Reading a minibinder's interface with a DNA topoisomerase

The target is an ATP-hydrolyzing DNA topoisomerase from Modestobacter sp. Leaf380, possibly just one domain of it.

Target sequence: MVFPETEDDRSSTRRRVRQSAPSTMISPMTTPAKTRRRLEQRVYFLSALAQAGDHRAAVLGIVERSADRAAAVTGLRAQFGWEDLQARAVLSQQLEAWAQDRRADVATDLADARAALADLG

The binder is a helical minibinder of 90 residues.

Starting design: SLEAFFAFFIDDEDDLERIVEVLEEILDYVDEREKSGEPVSYEELINYIVSLGSEEIGLDPDIARVLLSEYKSPEAIIKALKDFLKKFVQ

This is the structural model for those sequences.
Amino acid sequence: MVFPETEDDRSSTRRRVRQSAPSTMISPMTTPAKTRRRLEQRVYFLSALAQAGDHRAAVLGIVERSADRAAAVTGLRAQFGWEDLQARAVLSQQLEAWAQDRRADVATDLADARAALADLG
Amino acid sequence: SLEAFFAFFIDDEDDLERIVEVLEEILDYVDEREKSGEPVSYEELINYIVSLGSEEIGLDPDIARVLLSEYKSPEAIIKALKDFLKKFVQ
């Protein structure tokens, strides 16, 4: 498990040492814009993960009948209307993500992300 | 795939240019590690991508790690990044 341990990655000095060519004319993304993008990602993916947790038998049935990962993605998209990335995120979870406490965490995190996104405007 | 992930978040040309810059910086990191004789490990590459993406374009670290877990080697990740850049730099 690599959850609890990360290297010292809070800032990259390599970024400051390597200066981009002047031909890049894009301003750095602002902190509010980064916060909005992170929350949008959370709502997008957590909504699919919550739905998968609420429909575990259907998800399992599709996966079990699928010849490979691509077929499972196609079946999940057809059944739930998910986009490719949402279906792939569902398939990449470990089975323990379907435990009651983990599903409750997903529901809470989703509600929190939606509320935070609404507060940004 | 990583291509689908980054394309999903591109609303305009400014988003594309920011993503291109981040990916170029990741590949420069890989090249510098090769030149130093210490090639980047799988976990080091993932940590760098997650850290830089979070800092520069608001990538959610947890979601990024889930999507990167589909790739089973640093070479697979590097190839996916290079394939994305070919589509949008050329």
């Amino acid at each position: 498990m690599v959850f609890p341990e990360t290297e010292d990655d809070r800032s990259s000095t390599r970024r400051r040492v390597r200066q981009s060519a002047p031909s890049t004319m894009i301003s750095p993304m602002t902190t509010p814009a980064k916060t909005r993008r992170r929350l949008e990602q959370r709502v997008y993916f957590l909504s699919a993960l919550a739905q998968a947790g609420d429909h575990r038998a259907a998800v399992l049935g599709i996966v079990e009948r699928s010849a490979d990962r691509a077929a499972a993605v196609t079946g999940l998209r057809a059944q739930f209307g998910w986009e490719d990335l949402q279906a792939r995120a569902v398939l990449s979870q470990q089975l323990e993500a379907w435990a009651q406490d983990r599903r409750a965490d997903v529901a809470t995190d989703l509600a929190d992300a939606r509320a935070a996104l609404a507060d940004l405007g | 795939s990583l291509e689908a992930f980054f394309a999903f978040f591109i609303d305009d040309e400014d988003d594309l240019e920011r993503i291109v810059e981040v990916l170029e910086e990741i590949l420069d990191y890989v090249d510098e590690r090769e030149k130093s004789g210490e090639p980047v490990s799988y976990e080091e590459l993932i940590n760098y991508i997650v850290s830089l993406g979070s800092e520069e374009i608001g990538l959610d670290p947890d979601i990024a790690r889930v999507l990167l877990s589909e790739y089973k080697s640093p070479e697979a990740i590097i190839k996916a990044l290079k394939d994305f850049l070919k589509k949008f730099v050329q």

The site is mostly helical. One target stretch carries basic K34, R37, R38 and R42 alongside Q41 and aromatic Y44 and F45; another supplies L85, R88 and A89, and a loop adds I26 and S27. Nothing here is measured in a lab: structures and outcomes alike are computed. Each trial edits the baseline, the best design so far.

1. Problem: Is the I57→L variant, edited in helix 3, a weaker or stronger partner for the target? Solution: Weaker, the prediction suggests. I57 only grazes target M29, K34 and R37, yet the leucine variant has no reliable pose. Branching near the backbone may matter, though such faint contacts cannot establish that.

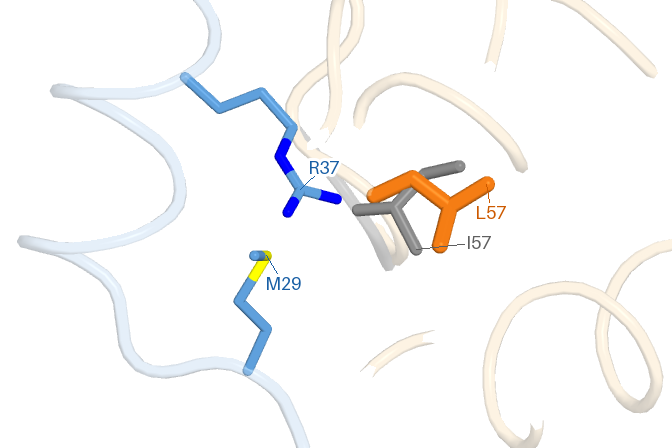
I57→L near target M29 and R37, with the old side chain gray, the new one orange and target residues blue. Here and below, any dashes link polar atoms that lie close in one sampled model; some don't hold up in repeat predictions, and the text doesn't count them.

2. Problem: Judge L67→I in helix 4: does predicted binding drop? Solution: Yes, it drops. L67 rests against target F45, and with isoleucine the binder's placement becomes uncertain. The two side chains are equally large, so shape is the likely issue.

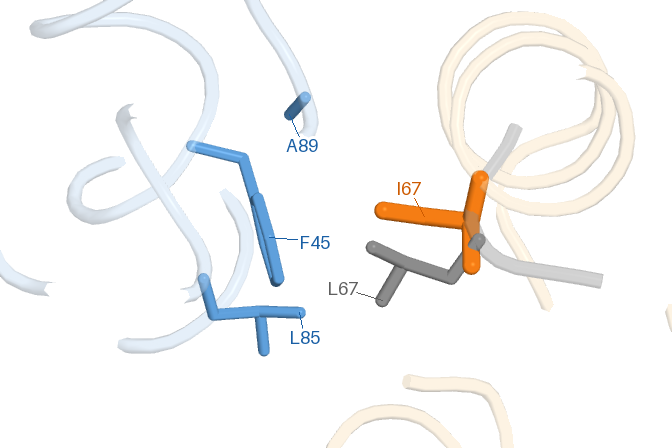
L67→I with target F45, L85 and A89.

3. Problem: Identify the impact of E21→D, in helix 2, on binding strength. Solution: Predicted strength decreases. E21 just brushes target I26, and the aspartate variant finds no dependable pose. Aspartate suits helices less well, but the contacts do not explain the loss.

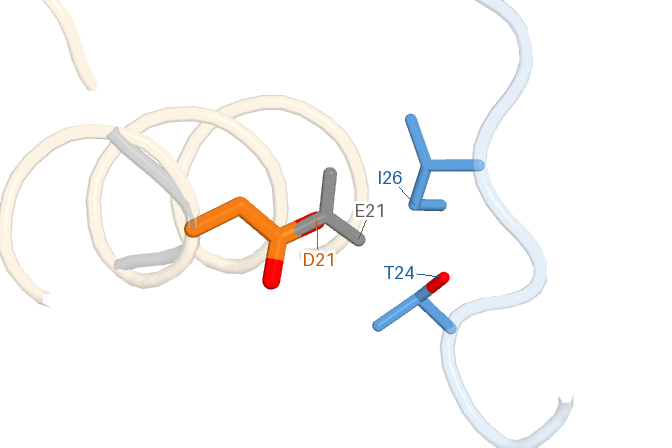
E21→D near target T24 and I26.

4. Problem: Would F8→A, in helix 1, outcompete the baseline? Solution: No, it is predicted to lose badly. F8 lies against target Y44, while the alanine variant cannot be placed with confidence. A methyl group is probably too short to reach the target from here.

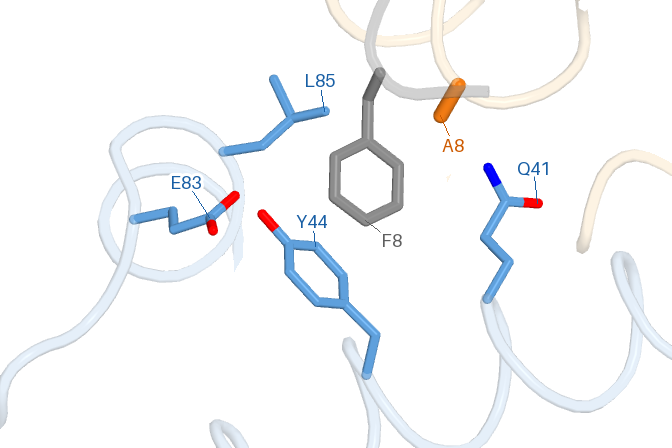
F8→A with target Q41, Y44, E83 and L85.

5. Problem: Is the modelled effect of A4→F, in helix 1, enhancing, neutral or detrimental? Solution: Detrimental. Small A4 fits against target L85, and phenylalanine leaves the pose unresolved. The ring may need more room than this spot offers.

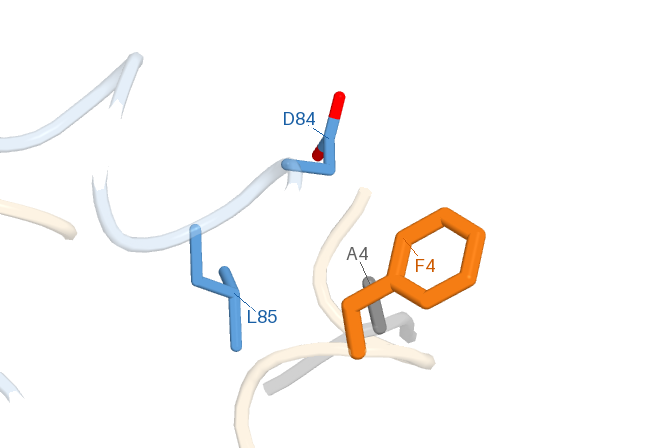
A4→F beside target D84 and L85.

6. Problem: Should F8→R be considered a gain-of-binding variant? Solution: Yes, the predicted gain is large. Arginine keeps the packing on target Y44 and reaches target E83, forming a salt bridge. Its long stem and charged tip seem to suit this mixed surface. The binder shifts: its R18 settles against target S27, while its A4 and L67 leave target L85 and F45, respectively. F8→R enters the baseline.

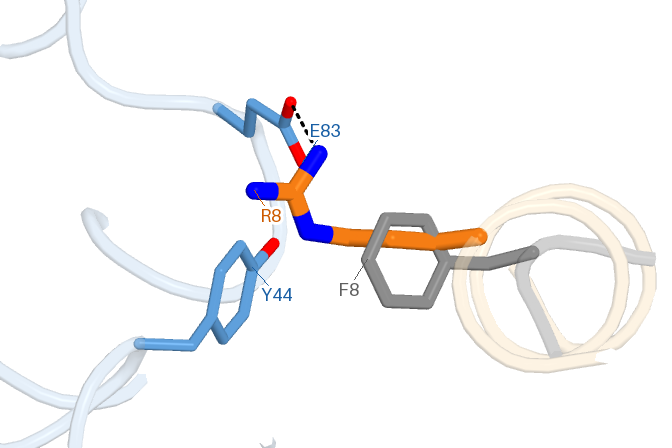
F8→R with target Y44 and E83.

7. Problem: Is D62→R, in helix 4, expected to make a weaker or stronger partner? Solution: Much weaker. D62 packs against target F3 but lies near the like-charged target E5, so reversing the charge looks sensible. Yet R62 holds no lasting contact, the pose moves, and binder R18 and E21 lose contacts with the target loop at T24, I26 and S27. Repulsion from the site's arginines is one possible cause.

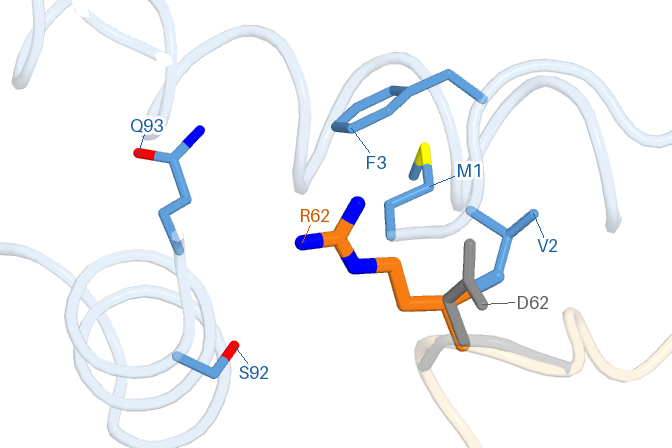
D62→R near target M1, V2, F3, S92 and Q93.

8. Problem: Judge I63→L in helix 4: does modelled binding drop? Solution: No, it climbs sharply. I63 touches target Q41 and F45; leucine keeps both and adds Y44 and L85, apparently filling this largely hydrophobic patch better. In the shifted pose, binder D62 forms a salt bridge with target R42, binder D60 packs against that same arginine, and binder G58 makes a backbone hydrogen bond with target R38. Binder E21 leaves target T24. I63→L joins the baseline.

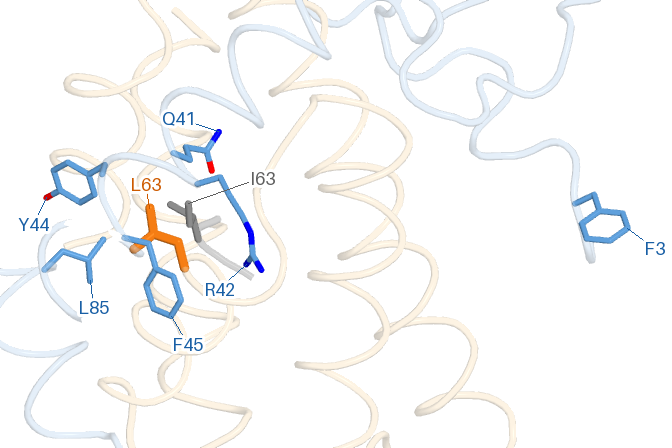
I63→L among target Q41, R42, Y44, F45 and L85.

9. Problem: How does L81→M, in helix 5, affect predicted binding strength? Solution: It is essentially unaffected. Neither hydrophobic side chain stays in contact with the target, so the baseline keeps leucine.

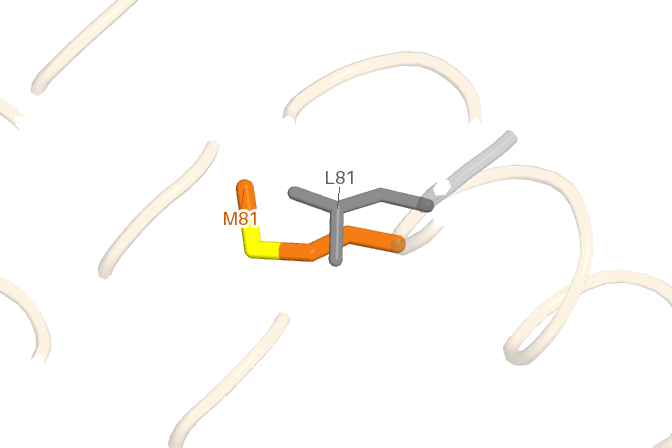
L81→M, with no target residue close enough to draw.

10. Problem: Would R18→Y, in helix 2, outcompete the baseline? Solution: Plausibly not; the prediction has them evenly matched. Binder R18 now only skims target I26, whereas tyrosine spreads over I26, P28 and M29 as the pose shifts. A ring suits that nonpolar loop, but added contact brings no clear gain, and the edit is not kept.

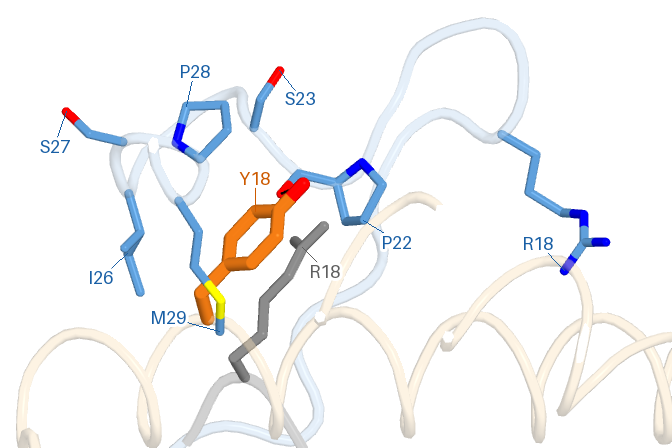
R18→Y beside the target loop, including I26, S27, P28 and M29.

11. Problem: Classify the effect on predicted affinity of E56→M + G58→Y + V66→M, spanning helix 3, the following loop and helix 4. Solution: Strongly detrimental. M56 trades a faint touch on target K34 for packing on I26. Y58 lies against target M29, K34 and R37 but gives up glycine's backbone bond with R38. M66 gains target F45 while losing L85 and R88. Binder E55 and I57 also lose backbone hydrogen bonds as the pose moves. Bulk may disrupt the loop's close approach, but no single edit can be blamed.

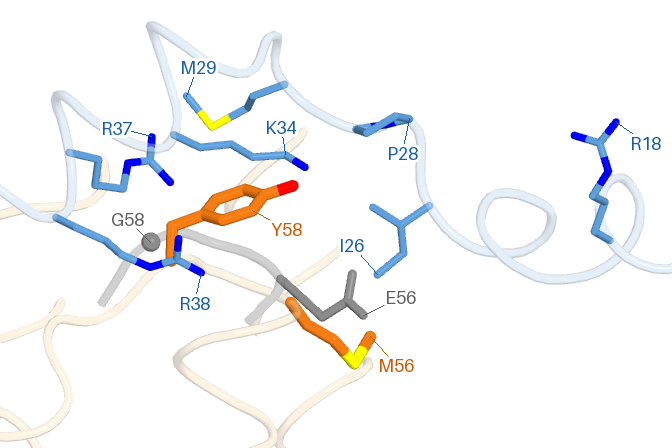
G58→Y and E56→M near target I26, M29, K34, R37 and R38.

12. Problem: Should D15→E, in helix 2, count as a gain-of-binding variant? Solution: No, predicted binding is neutral. Both acids form a salt bridge with target R37, although the pose shifts and the packing moves from R37 to target M29. Charge seems to matter more than length. D15 stays.

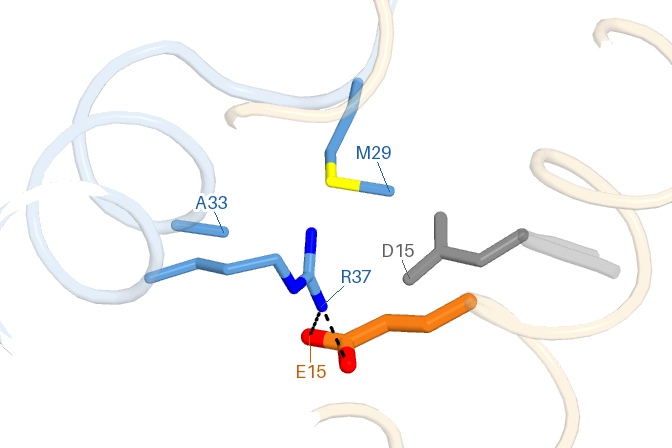
D15→E with target M29, A33 and R37.

13. Problem: Is the D14→E variant, also edited in helix 2, a weaker or stronger partner? Solution: Neither, by prediction. The charge is conserved and neither residue reliably meets the target, so D14 remains.

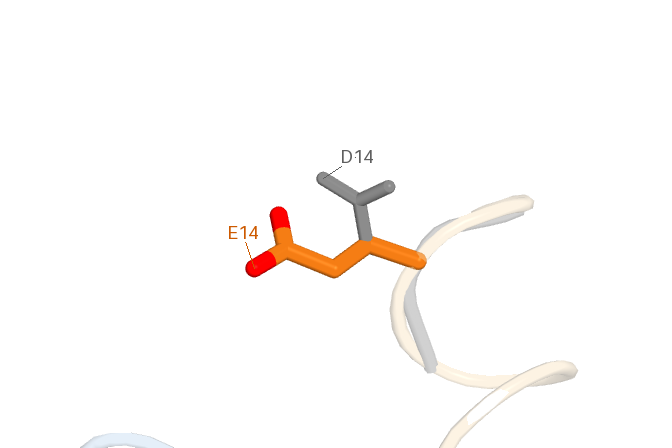
D14→E, with no target residue within drawing range.

14. Problem: Judge R8→Q: does computed binding drop? Solution: Yes, steeply. Glutamine loses target Y44 and the E83 salt bridge, and only brushes target R37 and Q41. The binder slides, its D15 switching from target R37 to K34 and its D11 taking up R37. Together with the phenylalanine and alanine variants, this suggests that position 8 benefits from both size and positive charge.

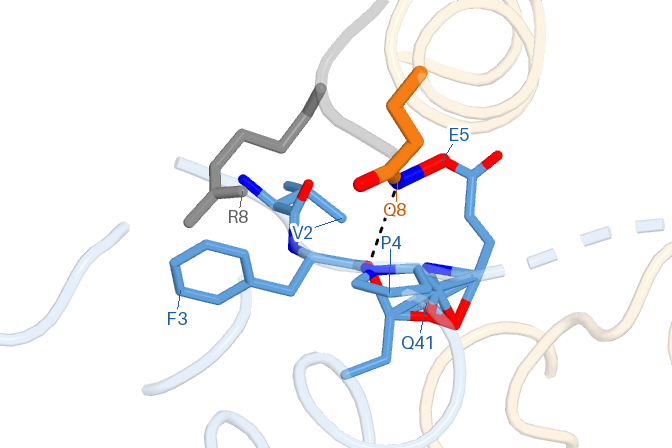
R8→Q with target V2, F3, P4, E5 and Q41.

15. Problem: Identify the impact of L16→R + E21→K + V89→G, in helix 2 and the binder's tail. Solution: Predicted binding strength is about unchanged. None of these positions holds a steady target contact before or after, and the loss of binder G58's backbone bond with target R38 carries no evident cost. The edits are not kept.

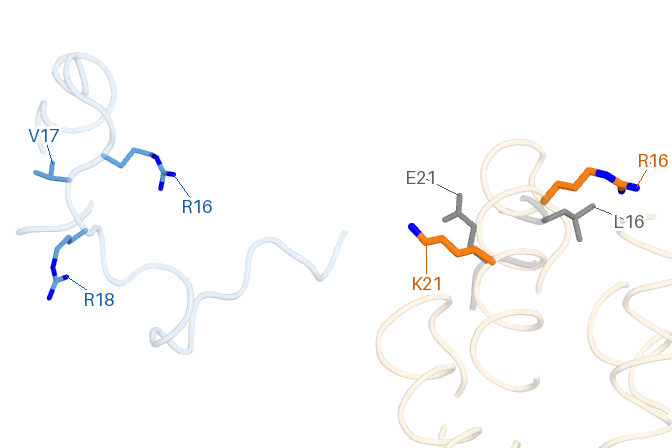
E21→K and L16→R near target R16, V17 and R18.

16. Problem: Would S51→A, in helix 3, outcompete the baseline? Solution: Plausibly not; they are modelled as about equal. Serine has no persistent target partner, so removing its hydroxyl takes little away, and alanine adds no contact. S51 stays.

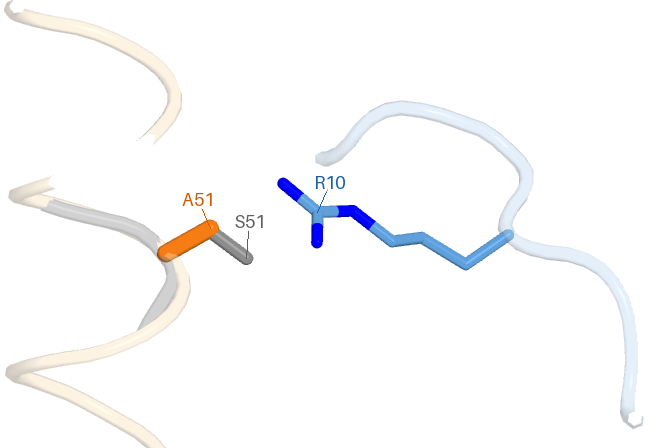
S51→A near target R10.

17. Problem: Is F9→W + R18→Y + E70→Q, across helices 1, 2 and 4, enhancing, neutral or detrimental to predicted affinity? Solution: Enhancing. W9 retains target Q41 and Y44, adds E40 and hydrogen-bonds to the backbone at R37. Y18 covers target I26 through M29. Q70 replaces salt bridges to target R69 and R88 with a hydrogen bond to R88. The pose shifts, costing binder R8 its packing on target Y44 and binder G58 its bond to target Q41. Broader aromatic coverage may help, but R18→Y alone is neutral and the other edits are not isolated, so the credit goes to the set. All three enter the baseline.

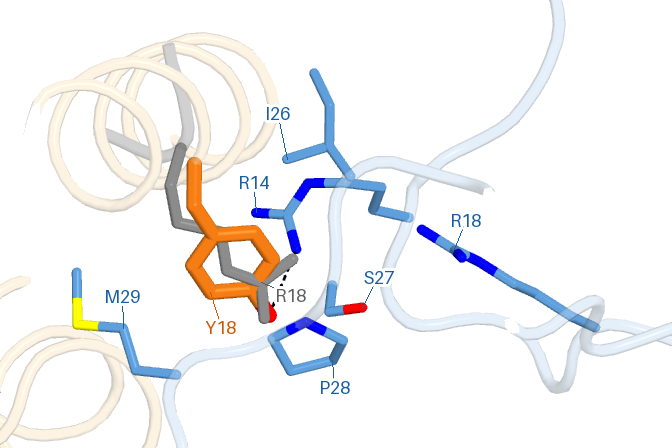
R18→Y with target I26, S27, P28 and M29.

18. Problem: Should E17→V + I57→V + Q90→D, in helix 2, helix 3 and the tail, be considered a gain-of-binding variant? Solution: No, it is neutral in the prediction. The pose shifts and V17 loses glutamate's packing on target I26, while position 90 stays clear of the target. V57 preserves the packing on target M29 and the backbone hydrogen bond to R37, perhaps because valine, unlike leucine, branches as isoleucine does. The baseline stands.

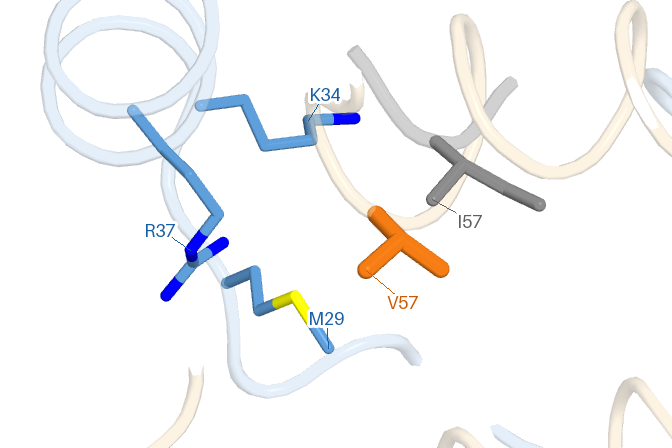
I57→V with target M29, K34 and R37.

19. Problem: Is the V89→L variant, edited in the tail, a weaker or stronger partner? Solution: Apparently neither, as modelled. The pose shifts, but neither side chain settles on the target, and V89 stays.

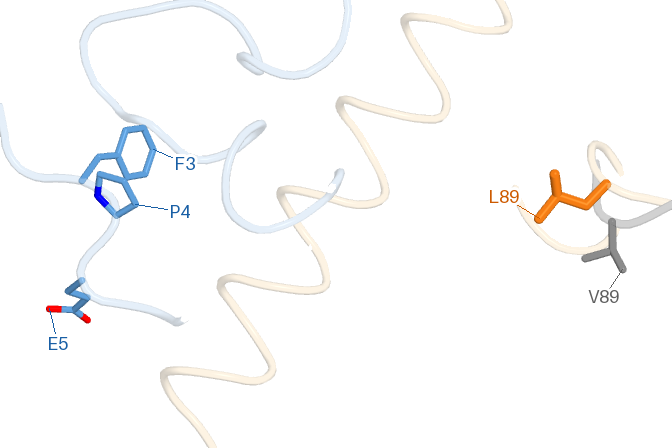
V89→L near target F3, P4 and E5.

The overall best is the design from trial 17, carrying F8→R + F9→W + R18→Y + I63→L + E70→Q. It is predicted to bind far better than the start, with a confidently modelled interface.

Final design: SLEAFFARWIDDEDDLEYIVEVLEEILDYVDEREKSGEPVSYEELINYIVSLGSEEIGLDPDLARVLLSQYKSPEAIIKALKDFLKKFVQ

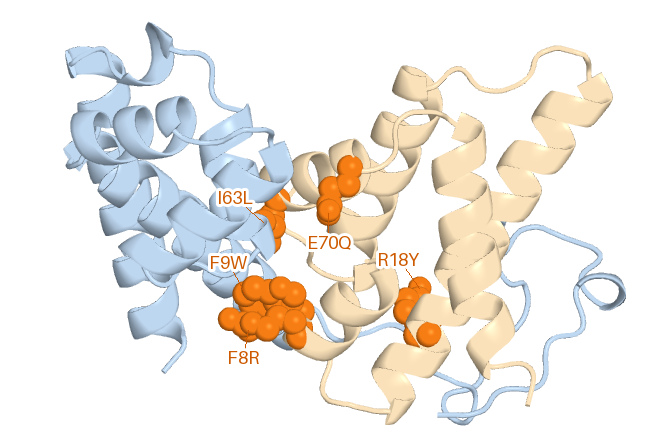
The final complex, with the target pale blue, the binder pale orange and side chains that differ from the start as orange spheres.

What does this target want? The predictions most clearly favor arginine at binder position 8, paired with target E83, and leucine at 63, against target Q41, Y44 and L85. Binder F5, V66 and L67 complete the hydrophobic cover on target L85. The target's basic stretch is met by acids: aspartate or glutamate at 15 for R37, and aspartates at 60 and 62 for R42. Binder residues 55, 57 and 58 add backbone hydrogen bonds, with isoleucine or valine accepted at 57. As a set, the predictions also favor tryptophan at 9 against target E40, Q41 and Y44, tyrosine at 18 on the target's I26 to M29 loop, and glutamine at 70 beside target R88.

They disfavor alanine or glutamine at 8, arginine at 62, and the combined enlargement of 56, 58 and 66. In the starting design they also disfavor phenylalanine at 4, aspartate at 21, leucine at 57 and isoleucine at 67, so even conservative swaps deserve care. The edits tried at 14, 16, 51, 81, 89 and 90, which lack steady target contact, offer no predicted gain.